The target is a septation protein of the SpoVG family, from Planctomycetota.

Target sequence: MIDLTDLRFTSAPPHLRASGLLGWVRFVTLDGLVIDGVGVRRTREGIFALSFPERTSRDGTRHAIVRPVDDRTRREIEDAVFDALDIDPEEVQP

Starting antibody Fv, with the heavy and light chains each numbered sequentially: VH: QVQLVESGAEVKKPGSSVKVSCKASGGNFQFAIISWVRQAPGRGLEWMGRFISIADETNYAQNFPGRVTITADKSTSTVYMELRSLTSDDTAVYYCAREHHRYPIAVWGQGTMVTVSS VL: AIRMTQSPSTLSASVGDRVTITCRASQTIDDDLAWYQQKPGKAPKLLIYDASSLQSGVPSRFSGSGSGTEFTLTISSLQPDDFATYYCQQYYDPKQLTFGQGTRLEIK

Predicted complex (target, then binder):
């Protein structure tokens, strides 16, 4: 599930970028699942990270809609996403 | 693949300034993080600062207080570094380099020689 | 800023030798350390990232180790192409990147 296709980025407006939310990504997994609304954040340490979408239940508890299974998988997904975002779409996709 | 092409060599007088350009191609400039690193002849590498394209953010090395300005023109995918109040100690090769989003610098420009002589 | 100190400053060795270059950080940088090779008149080339991860296309005779404050670059059997200057660099503080002063590896 680390190989991602159809990756798209939507830029956040300037006031959100100032708070560290740079935009959102949408991608398709090899199994054909569309993952949308994944935030792209710049952390206080100055690195990029993904913020996976959540919902809030009526008692205020946050639940992930989709998330990496562990920290290693999170890093692998982040690397795959950010490496794809660094590539010129016209140049790379054979 | 990402490529960085810098402007040509310059000869400057003490007290003037220099502005070096770095044109990025082959990558998505929206996500580019471009560092500037210099190297005096026979000396080591010195990080000067960086531009983070998506955030429109610039960070500067503390050892160049008030002397460096890094700017960008996103329409031409070009980053500029201006160094002011030049002295002979600023004679160096100036590299632009593209940072990875989490890892160190992997792609370097060819370098721009700036010579400051009276 | 985090200071990076390399030793030795100059190292003389022969083809086939095993060499080790040391880099020390003034504070912990976890494993956020890279090694670069630079030949005269050329830009640096990334060899190692995250202290021990070999960059693609780099010969396996290069290896890195260490964490925290002390790191080493090892070349297991020197080749003629390996005579160059080597730099370590921390990226633990991404707002103040710093390099070691360099180690020049010369032919004996």
């Amino acid at each position: 599930m680390i190989d991602l296709t159809d990756l798209r980025f939507t830029s956040a407006p300037p006031h959100l970028r100032a708070s560290g939310l740079l935009g959102w990504v949408r991608f398709v997994t090899l199994d054909g699942l569309v993952i949308d609304g994944v935030g792209v954040r710049r952390t206080r340490e100055g690195i990029f990270a993904l913020s996976f979408p959540e919902r809030t239940s009526r008692d205020g508890t946050r639940h992930a809609i989709v998330r990496p299974v562990d920290d290693r998988t999170r890093r692998e997904i982040e690397d795959a996403v950010f490496d794809a975002l660094d590539i010129d779409p016209e140049e790379v996709q054979p | 693949q990402v490529q960085l092409v810098e402007s040509g060599a310059e000869v400057k007088k003490p007290g003037s300034s220099v502005k070096v350009s770095c044109k990025a191609s082959g990558g998505n400039f929206q996500f580019a993080i471009i560092s500037w690193v210099r190297q005096a002849p026979g000396r080591g590498l010195e990080w000067m600062g960086r531009f983070i394209s998506i955030a429109d953010e610039t960070n500067y090395a503390q050892n160049f207080p008030g002397r460096v300005t890094i700017t960008a023109d996103k329409s031409t995918s070009t980053v500029y570094m201006e160094l002011r109040s030049l002295t002979s100690d600023d004679t160096a090769v100036y590299y632009c380099a593209r940072e990875h989003h989490r890892y160190p610098i992997a792609v370097w420009g060819q370098g721009t020689m700036v010579t400051v002589s009276s | 800023a985090i200071r990076m100190t390399q030793s030795p400053s100059t190292l003389s060795a022969s083809v086939g030798d095993r060499v080790t270059i040391t880099c020390r950080a003034s504070q912990t940088i976890d494993d956020d350390l890279a090694w670069y090779q630079q030949k005269p008149g050329k830009a640096p080339k990334l060899l190692i990232y995250d202290a021990s991860s070999l960059q693609s296309g780099v010969p396996s005779r290069f290896s890195g180790s260490g964490s925290g404050t002390e790191f080493t670059l090892t070349i297991s059997s020197l080749q003629p192409d390996d005579f160059a200057t080597y730099y370590c660099q921390q990226y633990y503080d991404p707002k103040q990147l710093t390099f070691g002063q360099g180690t020049r590896l010369e032919i004996k």

All structures and binding changes described here are computed predictions, not measurements.

The first variant combines heavy N28->S, light Y92->D and light K95->R. Heavy N28, in CDR-H1, hydrogen-bonds to the backbone of target L85 and lies against D86, backbone to backbone. In CDR-L3, light Y92 has no stable contact and light K95 grazes target R44. Predicted affinity increases relative to the starting design, and all three substitutions are kept. Heavy S28 gives up the L85 bond but retains the D86 contacts, while light D92 stays clear of the target. Light R95 hydrogen-bonds to the backbone of target R44, which may outweigh its closeness to the positive R42, although the credit cannot be divided.

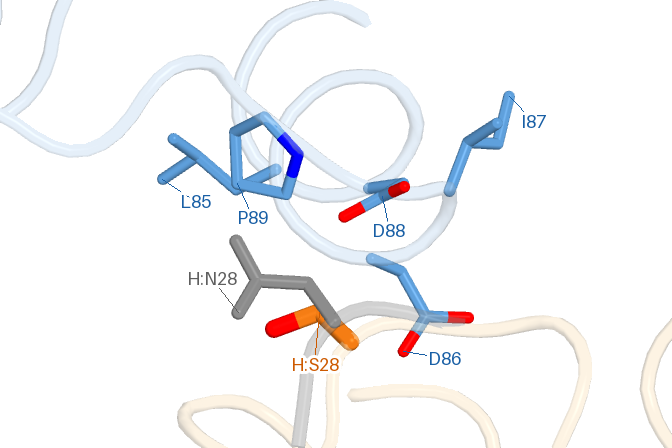
Heavy N28->S near target L85, D86 and I87, with the old side chain gray, the new one orange and target residues blue. Only one of the repeated predictions is pictured each time, with dashes for its possible hydrogen bonds; the text counts only contacts that most of the models share.

The next variant makes heavy S28->L and I33->L. Heavy S28 rests on target D86, and heavy I33 on the ring of target F48. Against the best design so far, the pair likely loses on binding by a wide margin. No reliable complex emerges, so the new contacts are unknown. Leucine adds bulk at position 28 and moves the branch point at 33, and either change could spoil the fit.

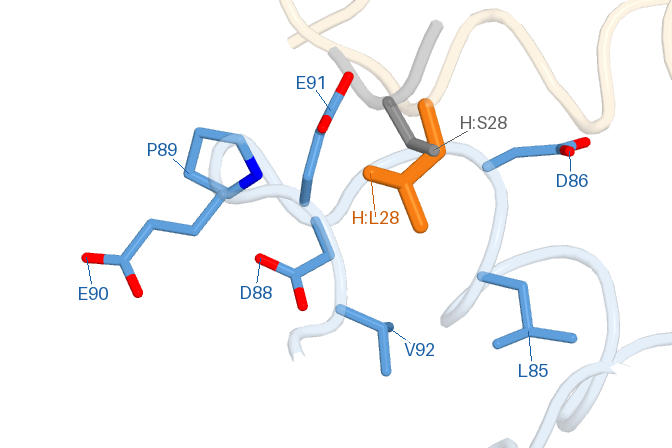
Heavy S28->L near target L85, D86 and P89.

Heavy S28->P, heavy I52->V and light P94->R follow. Heavy S28 bonds to the backbone of target D86, heavy I52 in CDR-H2 contacts target R42 and F48, and light P94 brushes target E45 and I47. Benchmarked against the best design so far, this variant ranks far lower for predicted binding. Its placement is uncertain, but each substitution carries a risk: proline removes a backbone NH, valine shortens a packing side chain, and arginine replaces a rigid residue with a long, charged one.

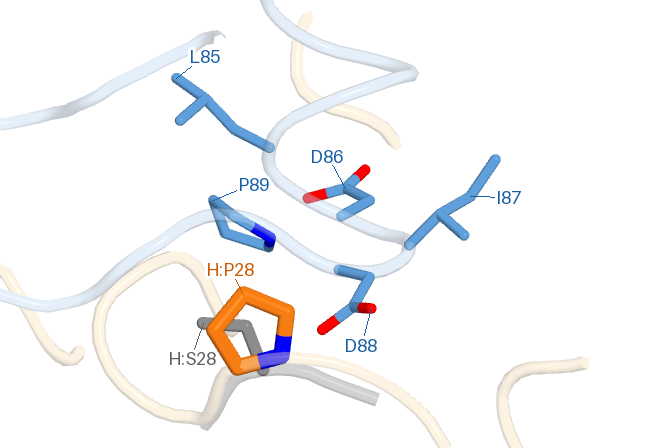
Heavy S28->P near target L85, D86 and I87.

Another variant pairs heavy A55->D with heavy R102->L. Heavy A55 only skims target L22 and R42. Heavy R102, in CDR-H3, forms a salt bridge with target D79 but also lies against the positive R75. Predicted affinity is improved, and both substitutions carry forward. Heavy D55 forms a salt bridge with target R42, while heavy L102 settles against F48, E78 and F82. Nearby, heavy I54 gains a backbone bond to target R17, and heavy I52 loses contact with F48 as heavy H101 gains it. The new charge pair, the nonpolar packing or both could account for the gain.

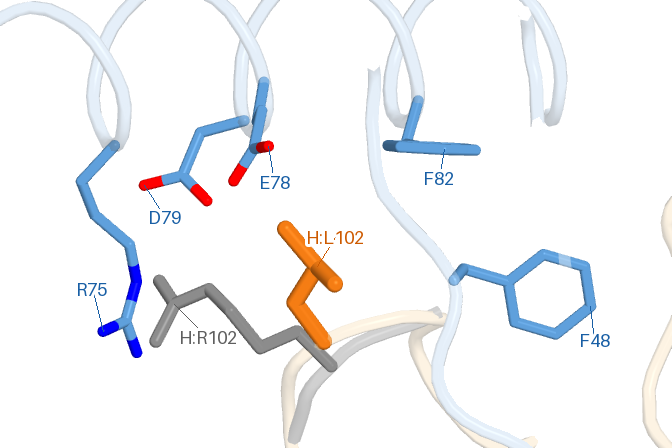
Heavy R102->L among target F48, R75, E78, D79 and F82.

Heavy L102->R is then combined with heavy Y103->F and light S53->T. Heavy L102 lies on target F48, E78 and F82, heavy Y103 just reaches R75 and D79, and light S53 has no lasting contact. Carrying these substitutions, the binder is predicted to bind like the best design so far, which stays in place. Heavy R102 again pairs with target D79 beside R75, and neither heavy F103 nor light T53 holds a contact. The salt bridge and the leucine packing appear to be worth about the same, hinting that heavy D55 mattered in the preceding gain.

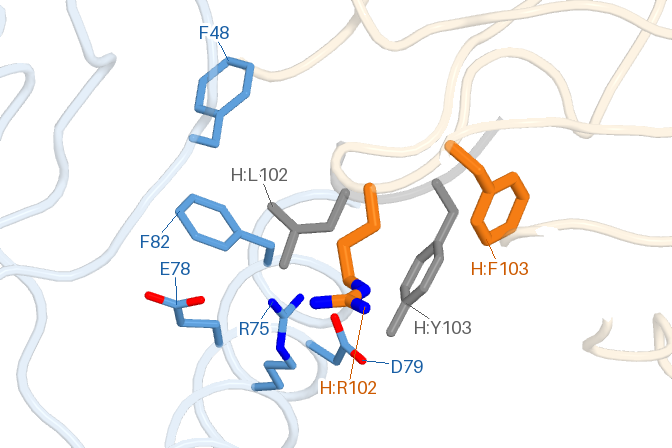
Heavy L102->R and Y103->F near target F48, R75, D79 and F82.

The next substitutions are heavy I54->F, heavy R98->K and light D50->L. Heavy I54 contacts target R17, L22 and F48. Heavy R98 grips target D86 by a salt bridge and a hydrogen bond to its backbone, and light D50 pairs with target R75. The computed effect on binding is a large reduction, and no dependable structure results. Phenylalanine may crowd the hydrophobic patch, lysine may fail to reproduce arginine's two interactions, and leucine cannot form a salt bridge.

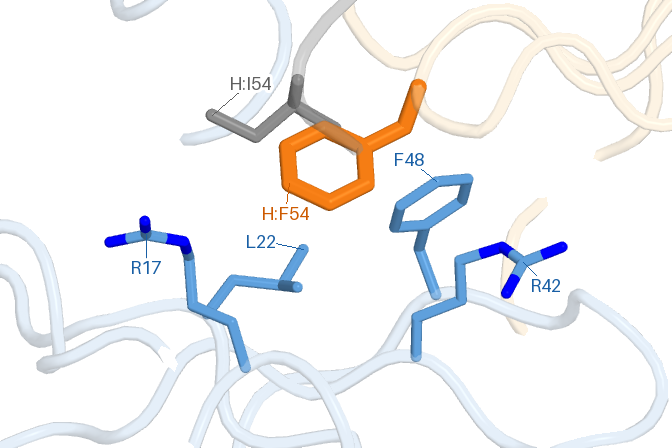
Heavy I54->F near target R17, L22, R42 and F48.

Heavy S53->A, E57->D and L102->R come next. Heavy S53 makes no regular contact, heavy E57 pairs with target R42, and heavy L102 covers target F48, E78 and F82. Predicted affinity decreases, and the variant is set aside. Heavy A53 remains out of contact, heavy D57 keeps the R42 salt bridge, and heavy R102 pairs with target D79. Packing is lost between heavy S28 and target D86, and between light P94 and target G46. Since R102 was tolerated earlier, the two CDR-H2 substitutions are the likelier cause, perhaps through a shift in the binder's seating.

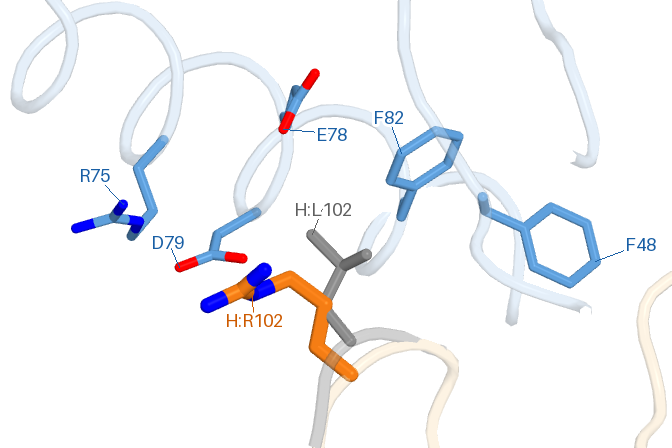
Heavy L102->R near target F48, R75, D79 and F82.

The following variant carries heavy F31->E and light R95->P. Heavy F31 nestles among target F9, L85 and P89, and light R95 bonds to the backbone of target R44. Against the best design so far, it likely loses heavily on binding. With no trustworthy complex, the reasons are conjectural: glutamate would bring a charge into a hydrophobic site, and proline cannot donate a hydrogen bond.

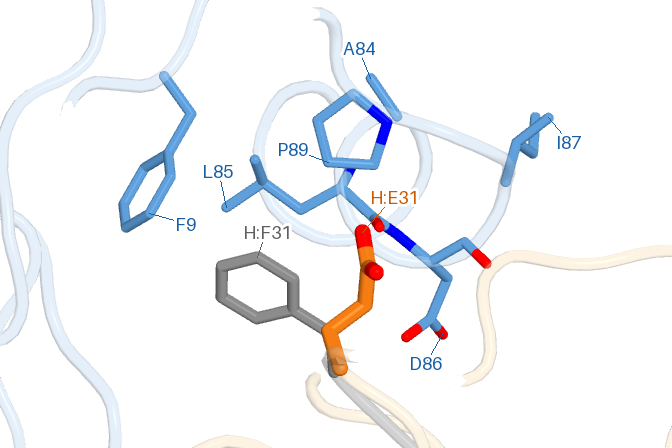
Heavy F31->E near target F9, L85 and P89, with the variant laid onto the earlier design's pose.

Heavy S28->K, R98->H and H101->W are tested together. Heavy S28 bonds to the backbone of target D86 and I87, heavy R98 holds D86, and heavy H101 lies against target F48 and F82. This variant ranks far below the best design so far for predicted binding, and its pose is unresolved. Histidine is shorter than arginine and mostly neutral, so it probably cannot hold D86 in the same way. The larger residues at 28 and 101 may also fit poorly.

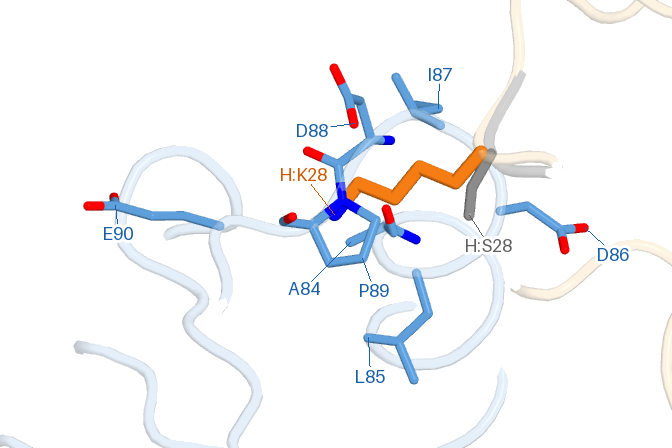
Heavy S28->K near target D86, I87 and D88, with the variant superimposed on the earlier design's pose.

Next, heavy Q30->L accompanies heavy L102->R and Y103->F. Heavy Q30 makes only glancing contact with target F9, S11, P89 and E91. Heavy L102 rests on target F48, E78 and F82, and heavy Y103 grazes R75 and D79. Predicted affinity is improved, making this the best design so far. Heavy L30 packs against target F9, heavy R102 and H101 both engage target D79, and heavy F103 has no steady partner. The same substitutions at 102 and 103 only tied when combined with light S53->T, so L30 is the probable source of the gain, its nonpolar side chain suiting the F9 ring.

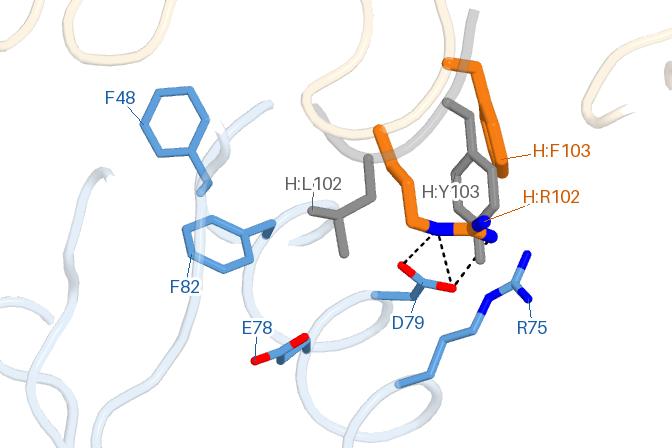
Heavy L102->R and Y103->F beside target F48, R75, E78 and D79.

Heavy R102->K is then paired with light R95->Y. Heavy R102 contacts target R75 and D79, and light R95 bonds to the backbone of target R44. Carrying these substitutions, the binder is predicted to bind worse than the best design so far. Heavy K102 preserves the D79 salt bridge, but light Y95 merely brushes the target around R44, and heavy H101 loses its F48 contact and its hydrogen bond to D79. These losses seem to outweigh the relief of moving positive charge away from target R42 and R75.

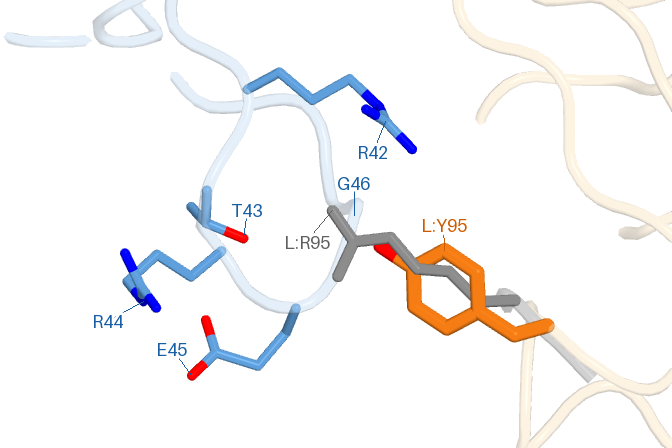
Light R95->Y beside target R42, R44, E45 and G46.

Heavy D56->G and P104->Y change residues in CDR-H2 and CDR-H3 that have no stable contact with the target. The computed effect on binding is an improvement, and both are kept. Neither new residue makes a stable contact either. Instead, heavy F31 regains packing with target P89, heavy F103 reaches target F48, and light D31 forms a salt bridge with target R75. The benefit is presumably indirect: adding a glycine and removing a proline both give the backbone more freedom, which may let the loops settle better.

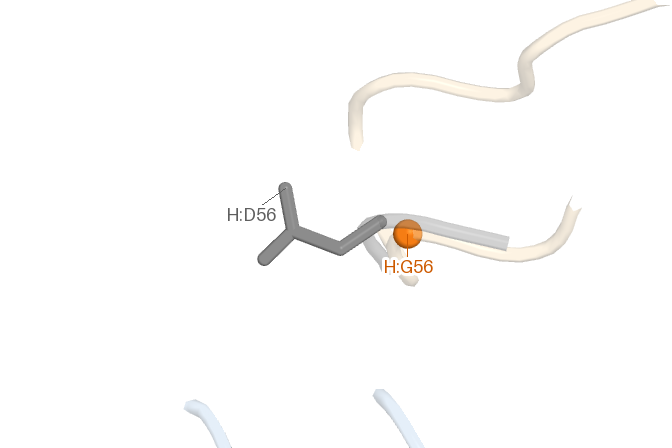
Heavy D56->G, with no target residue close enough to be drawn.

Heavy F31->V and I54->W are the next pair. Heavy F31 contacts target F9, L85 and P89, and heavy I54 contacts target F9, R17, L22 and F48. Predicted affinity decreases sharply. Heavy V31 touches only target L85 and D86, while heavy W54 lies against L22, V40, F48 and F82. Neither now reaches F9, and the binder's hydrogen bonds to the backbone of target R17 and I87 disappear, along with that from heavy R98 to the D86 backbone. Both positions remain hydrophobic, so size and shape are the likely problem.

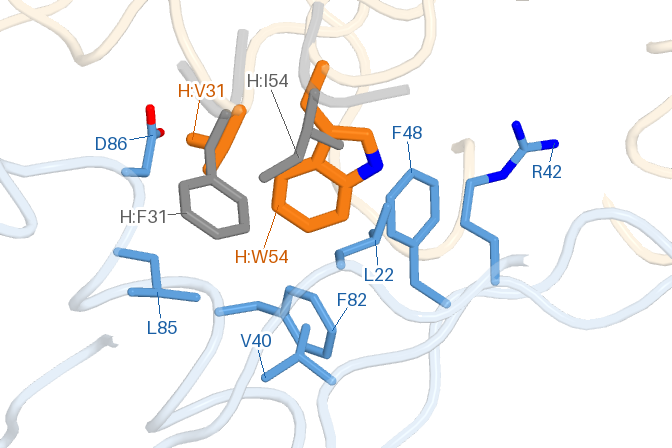
Heavy I54->W and F31->V among target L22, V40, F48, F82, L85 and D86.

A further variant makes heavy L30->Q and R102->E. In the current complex, heavy L30 only skims target F9, S11, R17 and E91, and heavy R102 lies against target R75. Against the best design so far, the pair likely loses on binding by a wide margin, and no convincing pose is found. Glutamate might seem a good partner for R75, but target E78 and D79 are close enough that they may repel it. Giving up L30 could add to the cost.

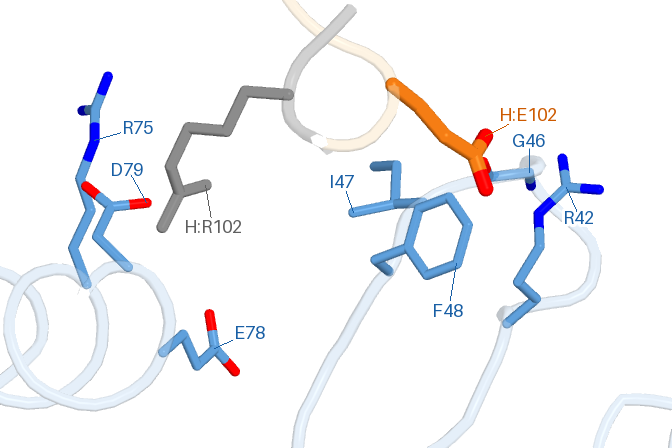
Heavy R102->E near target R75, E78 and D79, with the variant laid onto the earlier design's pose.

Heavy R98->T and R102->T replace the arginines that contact target D86 and R75, respectively. Benchmarked against the best design so far, this variant ranks far lower for predicted binding, with no secure placement on the target. Threonine is short and neutral, and two positive charges are removed opposite an acidic helix. Because position 102 accepted uncharged leucine earlier, loss of the R98 salt bridge is the stronger suspect.

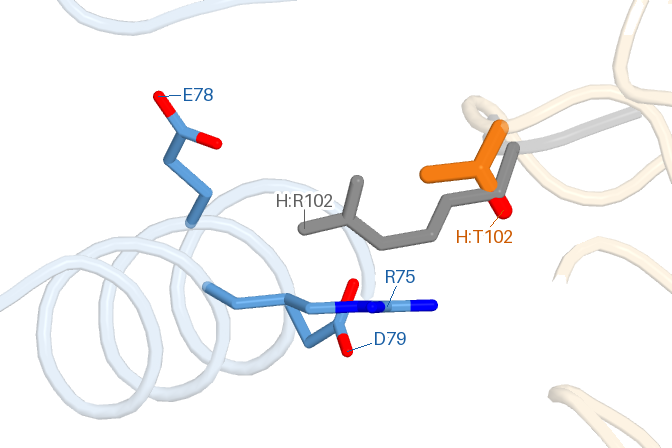
Heavy R102->T near target R75, E78 and D79, with the variant superimposed on the earlier design's pose.

Heavy S28->Y is combined with heavy H101->F. Heavy S28 bonds to the backbone of target D86 and I87 and touches P89. Heavy H101 packs against target F48 and F82 and hydrogen-bonds to D79. Predicted affinity is severely compromised. Heavy Y28 keeps the P89 contact and bonds to target E91, but the backbone pairing is gone. Heavy F101 contacts target F48, F82 and L85 but cannot hydrogen-bond to D79. The new contacts apparently do not repay the lost hydrogen bonds.

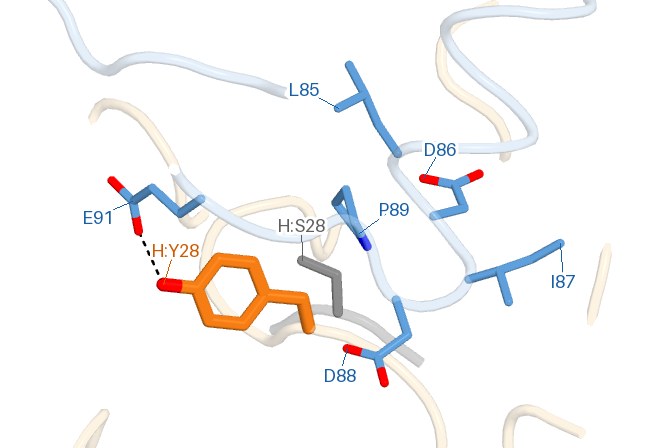
Heavy S28->Y near target D86, I87, P89 and E91.

The best design overall is the one that introduced heavy D56->G and P104->Y. It also carries heavy N28->S, Q30->L, A55->D and Y103->F, and light Y92->D and K95->R. It is predicted to bind far better than the starting design, with a confidently modelled interface.

Final sequence: VH: QVQLVESGAEVKKPGSSVKVSCKASGGSFLFAIISWVRQAPGRGLEWMGRFISIDGETNYAQNFPGRVTITADKSTSTVYMELRSLTSDDTAVYYCAREHHRFYIAVWGQGTMVTVSS VL: AIRMTQSPSTLSASVGDRVTITCRASQTIDDDLAWYQQKPGKAPKLLIYDASSLQSGVPSRFSGSGSGTEFTLTISSLQPDDFATYYCQQYDDPRQLTFGQGTRLEIK

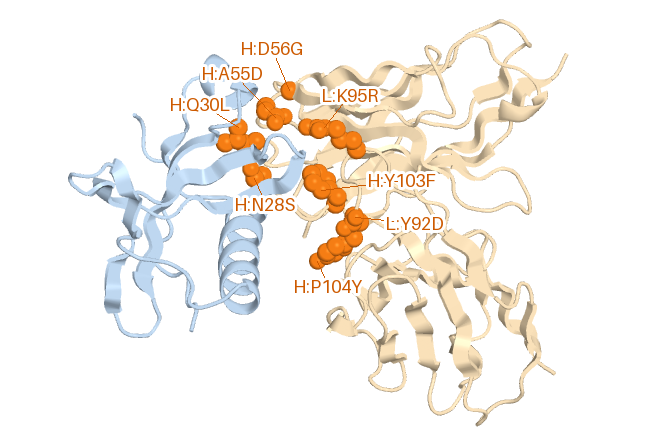
The whole final complex, with the target pale blue, the binder pale orange and the side chains that differ from the start as orange spheres.

The predictions favor a binder that covers the hydrophobic surface of target F9, L22, F48, F82 and L85 with closely fitted side chains: phenylalanine at heavy 31, isoleucine at heavy 33 and 54, and probably leucine at heavy 30. Histidine at heavy 101 suits the edge of this surface, where it can both pack and hydrogen-bond to target D79. A small serine at heavy 28 allows backbone pairing with target D86 and I87.

Around this core, the favored designs supply complementary charges. Heavy R98 holds target D86, heavy D55 and E57 meet target R42, and light D31 and D50 meet target R75. Heavy H100 hydrogen-bonds to target D83, and light R95 to the backbone of target R44. Heavy 102 accepts arginine or leucine, and loop positions without direct contacts, such as heavy 56 and 104, are worth varying.

The predictions disfavor bulky residues or proline at heavy 28, large aromatics at heavy 54 and 101, a small or charged residue at heavy 31, an acid at heavy 102, and replacement of heavy R98 or light R95. Each of these was tested alongside other substitutions, so the individual cautions remain inferences.